Engineer: The target is cytokinin riboside 5'-monophosphate phosphoribohydrolase from Chloroflexota: MKIIAVYGSAIVEPDTPHYQAALEVGAGLARAGYAVMTGGYGGVMEAASKGAAEAGGHVIGVTSERIETFRPRSPNPWVREEIKYPSLRERLLHLIDHADGYVVMPGGIGTLNELFMAWELVRLGETSFGPMVCYGEYWRPRLAQLIDNHYIHSETTKLLHFADTPQEIVTRLQNLVDNE

The starting design is a 70-residue minibinder: SRRARKAWLRRLQHNLRRARRRYRRAAARGDDSPANQELKDSLQAQIRLMEDLIVGTEAILASGADADDD

Computed backbone of the complex, before any changes:
């Protein structure tokens, strides 16, 4: 079973369009036969976990003792399999190295960190060449100037894909993931 | 280390063979849809990146720049 990592804001609220989009992505990925893997906490991580669980999919949450030391929190209730690490770095690397593809939903600095680390590690061949699909309504305008950059090879920018609806995200990912 | 770099090279070579097989299958479909074109473009980008990484990795191994840890 292929595992898709879903990254995004830890603080998006349930009655917002971005939360609902992440919920639909999680459900769509589960219906497509993927396990859904997140950082295991709130916001997009919770939404994707909930959507996947309600669609009967397997849900993995990759958590850290270090985050739980900063603030009292526990994995969201839809995480079926928790994988806990001592450090933030170990958690981040698991979210990259044990995924067959990546979905990047709206988010802040932590989401950007995940996007750029996954992109760099894939570019360097340090992990499998899994596809990365970004929520295009949010990320396309925000990444445009960074991508139009002569210090970034065109082959590297072709590793990023953009889709503008939850359904398109799942469909594009299915097309790009190696099922063999 | 030299051992780690050789392992990385083997991983790159394995992934390159897989990407080339996938590309050939996608090209052989006779399918000019946007979805199949996107897959082919993605695989071509992956193939070119891996080819460059392999050349660079082989050059480093040939130069002896790594500490020998066998």
């Amino acid at each position: 079973m292929k595992i898709i990592a879903v990254y995004g804001s830890a603080i998006v609220e349930p009655d917002t369009p971005h939360y609902q989009a992440a919920l639909e992505v999680g459900a769509g990925l589960a219906r497509a036969g993927y396990a859904v893997m997140t950082g295991g906490y709130g916001g997009v991580m919770e939404a994707a976990s909930k959507g996947a669980a309600e669609a009967g999919g397997h849900v993995i949450g990759v958590t850290s003792e270090r985050i739980e030391t900063f603030r009292p929190r526990s994995p969201n209730p839809w995480v079926r399999e928790e994988i806990k690490y001592p450090s933030l770095r170990e958690r981040l690397l698991h979210l990259i190295d044990h995924a067959d593809g990546y979905v990047v939903m709206p988010g802040g600095i932590g989401t950007l960190n995940e996007l750029f680390m996954a992109w760099e590690l894939v570019r360097l061949g340090e992990t499998s060449f899994g596809p990365m699909v970004c929520y295009g309504e949010y990320w396309r305008p925000r990444l445009a100037q960074l991508i139009d950059n002569h210090y970034i090879h065109s082959e590297t920018t072709k590793l990023l894909h953009f889709a503008d609806t939850p359904q398109e995200i799942v469909t594009r990912l299915q097309n790009l993931v190696d099922n063999e | 280390s030299r051992r780690a770099r050789k392992a990385w090279l083997r991983r790159l070579q394995h992934n390159l063979r897989r990407a080339r097989r996938r590309y050939r299958r996608a090209a052989a479909r006779g399918d000019d849809s946007p979805a199949n074109q996107e897959l082919k473009d993605s695989l071509q980008a992956q193939i070119r990146l891996m080819e460059d990484l392999i050349v660079g990795t082989e050059a480093i191994l040939a130069s002896g720049a790594d500490a020998d840890d066998d």

Where do they meet?

Analyst: Two binder helices face the target's loop from Gly125 to Phe129, nearby helical residues including Leu124, Glu155, Leu159, Arg172 and Leu176, and an acidic tail. All structures and binding effects here are computed, not measured.

Engineer: With the start as our baseline, could Q46Y boost binding?

Analyst: No, it is predicted to reduce binding, so the baseline stays. Gln46, on binder helix 2, rests against target Phe129. The tyrosine variant cannot be placed reliably, so its contacts offer no explanation.

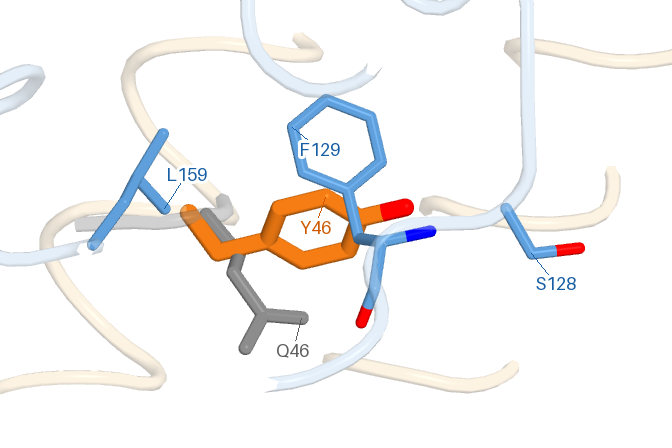
Q46Y overlaid on the earlier pose, with the old side chain gray, the new one orange, and target Ser128, Phe129 and Leu159 blue. Here and below, any dashes link polar atoms that lie close in one sampled model; the text goes by what most predictions agree on, which may be fewer bonds.

Engineer: Is L39F/L49A a gain-of-affinity pair?

Analyst: No, predicted affinity falls, and both are dropped. Binder Leu39 meets target Leu176, while Leu49 lies against target Phe129, Glu155 and Leu159. The variant's pose is uncertain. Crowding at 39 or lost hydrophobic surface at 49 could be responsible.

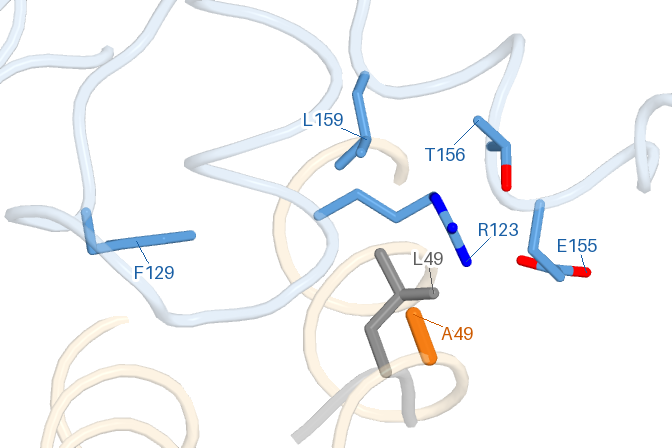
L49A beside target Arg123, Phe129, Glu155, Thr156 and Leu159.

Engineer: Does L53P strengthen binding?

Analyst: Yes, modelled binding strengthens, and Pro53 enters the baseline. Binder Leu53 touched target Leu124, whereas proline has no lasting contact. Binder Trp8 and Leu12 gain contacts with target Glu126 and Gly125, while Glu38 loses its hydrogen bond to target His161. Proline usually disrupts helices, so any benefit may be indirect, through how the helices settle.

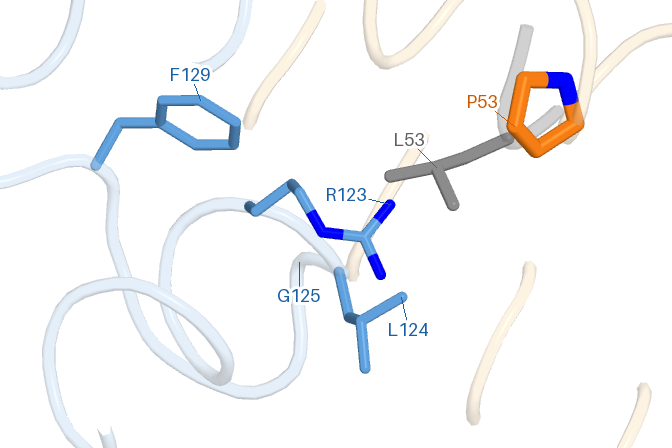
L53P near target Arg123, Leu124, Gly125 and Phe129.

Engineer: Could R18N boost binding?

Analyst: No, binding is expected to stay level, and Arg18 is kept. This helix 1 arginine forms a salt bridge with target Asp178 but sits near the target's positive Lys2. Asparagine hydrogen-bonds to Asp178 while binder Arg21 takes over the bridge, plausibly an even trade.

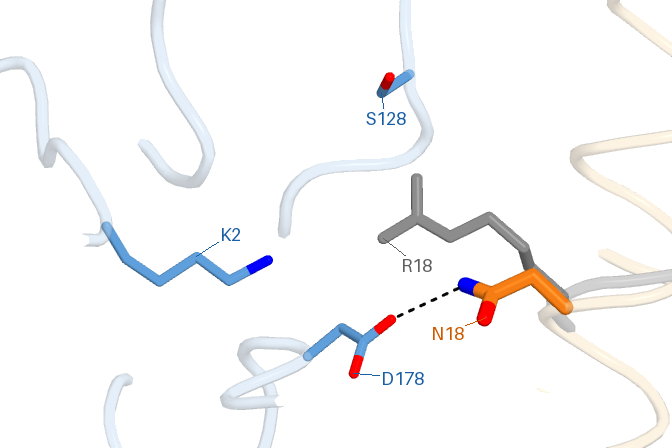
R18N with target Lys2, Ser128 and Asp178.

Engineer: Is E38N a gain-of-affinity mutation?

Analyst: No, predicted affinity drops sharply, so Glu38 stays. From binder helix 2, it forms a salt bridge with target Arg172 and touches His161 and Leu176. Asparagine yields no dependable pose, perhaps because a shorter, neutral side chain cannot replace that charge pair.

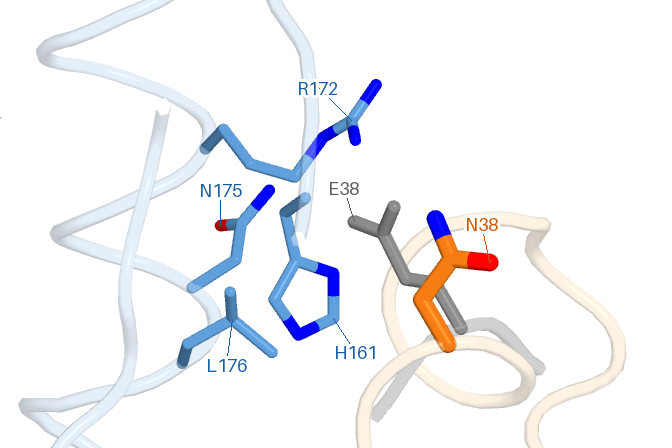
E38N near target His161, Arg172, Asn175 and Leu176.

Engineer: Does W8Y strengthen binding?

Analyst: Yes, it is predicted to, and Tyr8 joins Pro53 in the baseline. On binder helix 1, Trp8 leaned against target Glu126. Tyrosine instead hydrogen-bonds to the backbone of target Leu124, and binder Arg11 gains a bond to that of Gly125. The hydroxyl seems well suited to the backbone available where this target helix ends.

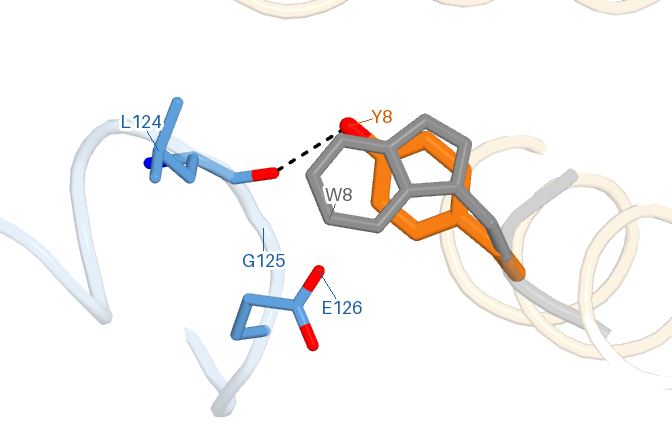
W8Y beside target Leu124, Gly125 and Glu126.

Engineer: Could R48N/L49W boost binding?

Analyst: No, the pair is predicted to reduce binding, and neither is kept. Binder Asn48 replaces arginine's salt bridge to target Glu155 with a hydrogen bond. Trp49 gives up leucine's contacts with target Glu155 and Leu159, touching Arg123 and His153 and hydrogen-bonding to Thr156. The binder shifts, and although helix 1 finds new contacts, Tyr8 and Arg11 lose their bonds to the target backbone. Either added bulk or lost charge could be the cause.

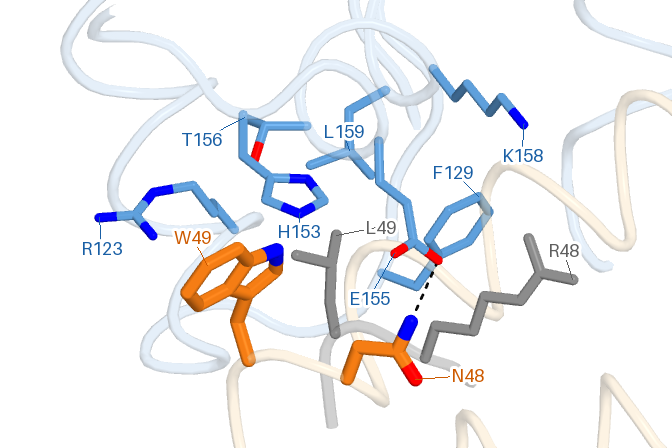
R48N/L49W amid target Arg123, His153, Glu155, Thr156 and Leu159.

Engineer: On this baseline, is Q46Y a gain-of-affinity mutation?

Analyst: No, computed affinity is about unchanged, so Gln46 stays this round. Tyrosine keeps glutamine's contact with target Phe129, adds Val122 and Ser128, and hydrogen-bonds to the backbone of Thr127 and Phe129. Losses elsewhere may offset this: binder Arg11, Arg18 and Met50 give up interactions with target Gly125, Asp178 and Phe129, respectively.

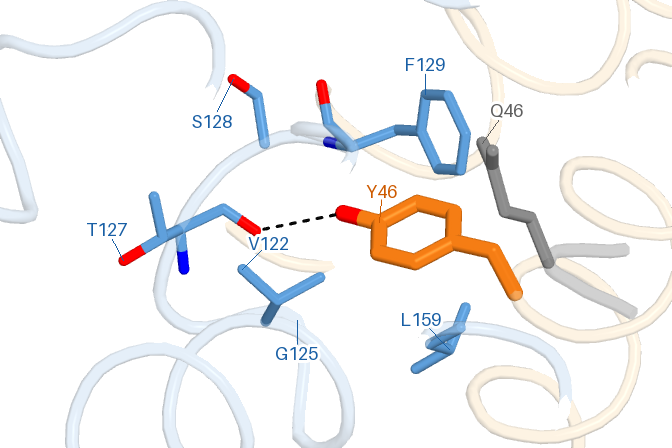
Q46Y with target Val122, Thr127, Ser128 and Phe129.

Engineer: Does Q46D strengthen binding?

Analyst: No, predicted binding gets much weaker, and the baseline holds. Binder Gln46 lies against target Phe129, while aspartate gives no trustworthy pose. A short, charged side chain is probably costly to bury beside that aromatic ring.

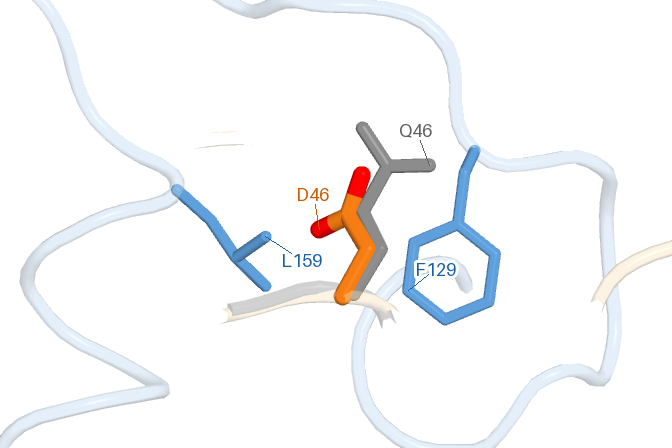
Q46D overlaid on the earlier pose, near target Phe129 and Leu159.

Engineer: Could L39A boost binding?

Analyst: No, it is expected to reduce binding greatly, so Leu39 stays. This binder leucine nestles against target Leu176, and with alanine the binder's placement becomes uncertain. A methyl group presumably cannot reach far enough to maintain the hydrophobic contact.

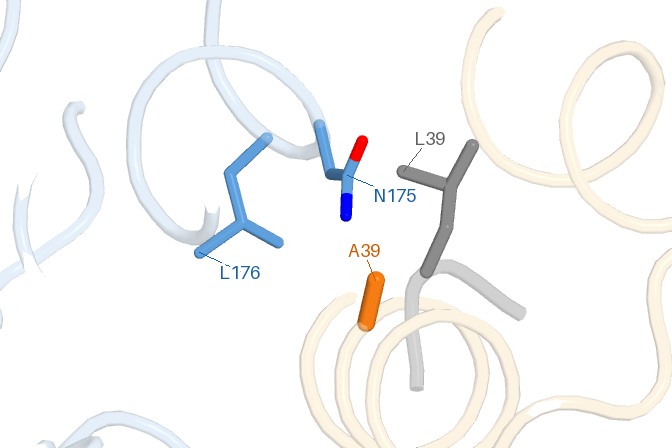
L39A beside target Asn175 and Leu176.

Engineer: Is L12I a gain-of-affinity mutation?

Analyst: No, it reduces expected affinity and is dropped. Either binder residue only grazes target Leu124 and Gly125. Elsewhere, binder Tyr8, Arg11 and Arg22 lose hydrogen bonds to the target backbone, though Arg11 and Asn15 form new ones. Isoleucine branches close to the main chain and may nudge helix 1, but its own contacts do not explain the result.

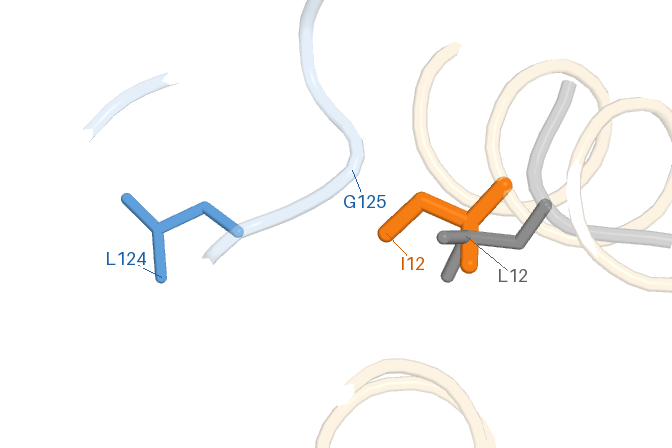
L12I near target Leu124 and Gly125.

Engineer: Does Q46Y/P53L strengthen binding?

Analyst: Yes, modelled binding strengthens, and both enter the baseline. Where binder Gln46 met only target Phe129, Tyr46 also reaches Val122 and Leu159 and hydrogen-bonds to the Phe129 backbone. Leu53 restores the contact with target Leu124 that proline lacked. Binder Asn15, Ser42 and Leu43 gain interactions too.

Q46Y alone was level with Pro53, so leucine appears to help in this setting. This design also differs from the first round's variant only by W8Y, suggesting that the value of Tyr46 depends on position 8.

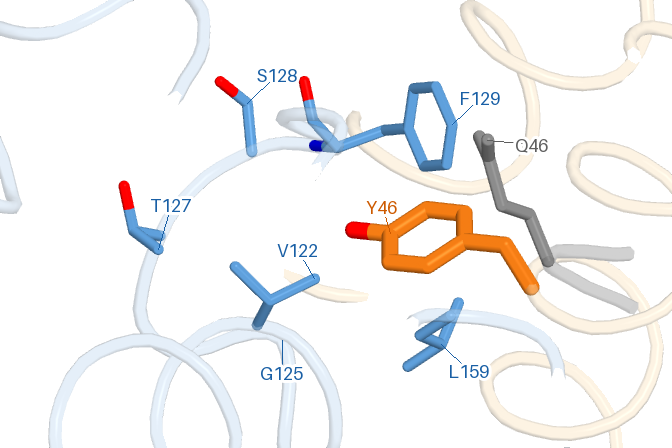
Q46Y among target Val122, Gly125, Phe129 and Leu159.

Engineer: Could S42Y boost binding?

Analyst: No, computed binding stays about level, and Ser42 is kept. The binder's serine hydrogen-bonds to target His161. Tyrosine instead spreads across target Phe129, Pro131, Leu159, His161 and Leu176, while binder Tyr46 loses its backbone bond. The extra packing may merely repay the lost hydrogen bonds.

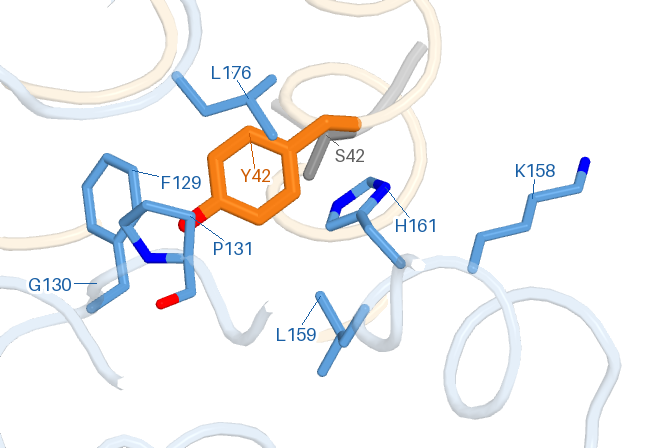
S42Y with target Phe129, Pro131, Leu159, His161 and Leu176.

Engineer: Is L39Q/R48A a gain-of-affinity pair?

Analyst: No, predicted affinity falls steeply, and both are dropped. Binder Gln39 only brushes target Asn175 and Leu176, loosening leucine's contact with the latter. Ala48 still touches target Glu155 and removes a positive charge near Lys158. Binder Ala35 and Tyr46 lose hydrogen bonds to target Asn175 and Phe129. The L39A result makes position 39 the likelier cause, but this round does not separate the two.

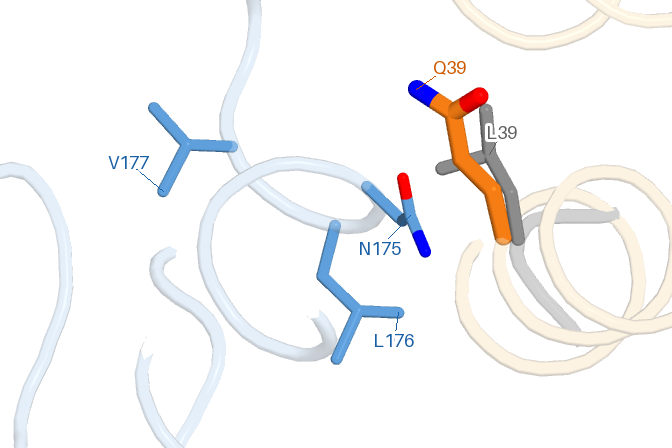
L39Q beside target Asn175, Leu176 and Val177.

Engineer: Does Y8F strengthen binding?

Analyst: No, computed binding gets far weaker, so Tyr8 stays. The binder's tyrosine hydrogen-bonds to the backbone of target Leu124, whereas phenylalanine leaves the pose unresolved. Only the hydroxyl is removed, which suggests that this bond matters greatly.

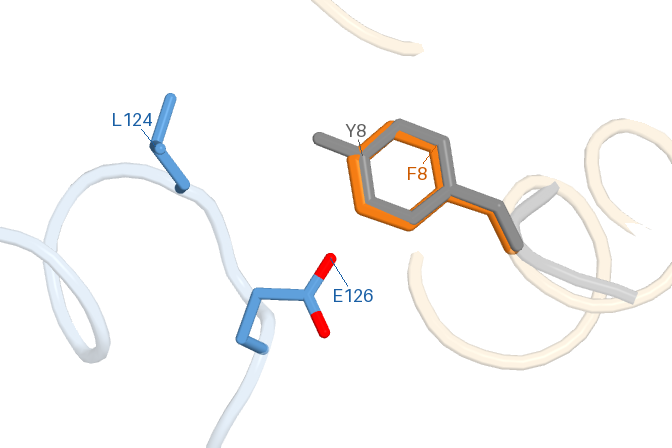
Y8F overlaid on the earlier pose, near target Leu124 and Glu126.

Engineer: Which design comes out best overall?

Analyst: The one carrying W8Y/Q46Y, with position 53 back to leucine. It is predicted to bind far better than the start: SRRARKAYLRRLQHNLRRARRRYRRAAARGDDSPANQELKDSLQAYIRLMEDLIVGTEAILASGADADDD

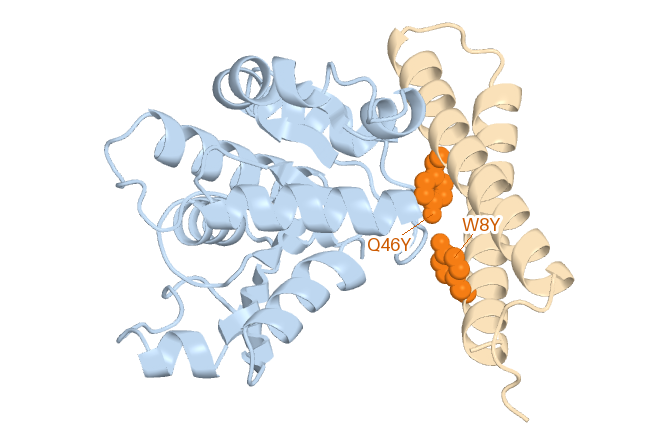
The final complex, with the target pale blue, the binder pale orange and the W8Y/Q46Y side chains as orange spheres.

Engineer: What does this target want from a binder?

Analyst: The predictions favor tyrosine at binder position 8 to bond with the target's Leu124 backbone, glutamate at 38 to pair with target Arg172, and leucine at 39 against target Leu176. With Tyr8 and Leu53 present, they favor tyrosine at 46, against target Val122, Phe129 and Leu159. They also support keeping binder Leu12, Arg48 and Leu49, though the last two change only in paired mutations. Positions 18 and 42 look more tolerant.

They argue against removing the hydroxyl at 8, losing the acid at 38, shrinking Leu39 or placing aspartate at 46. Larger side chains are no sure route to better predicted binding, since new contacts can come at the expense of existing hydrogen bonds.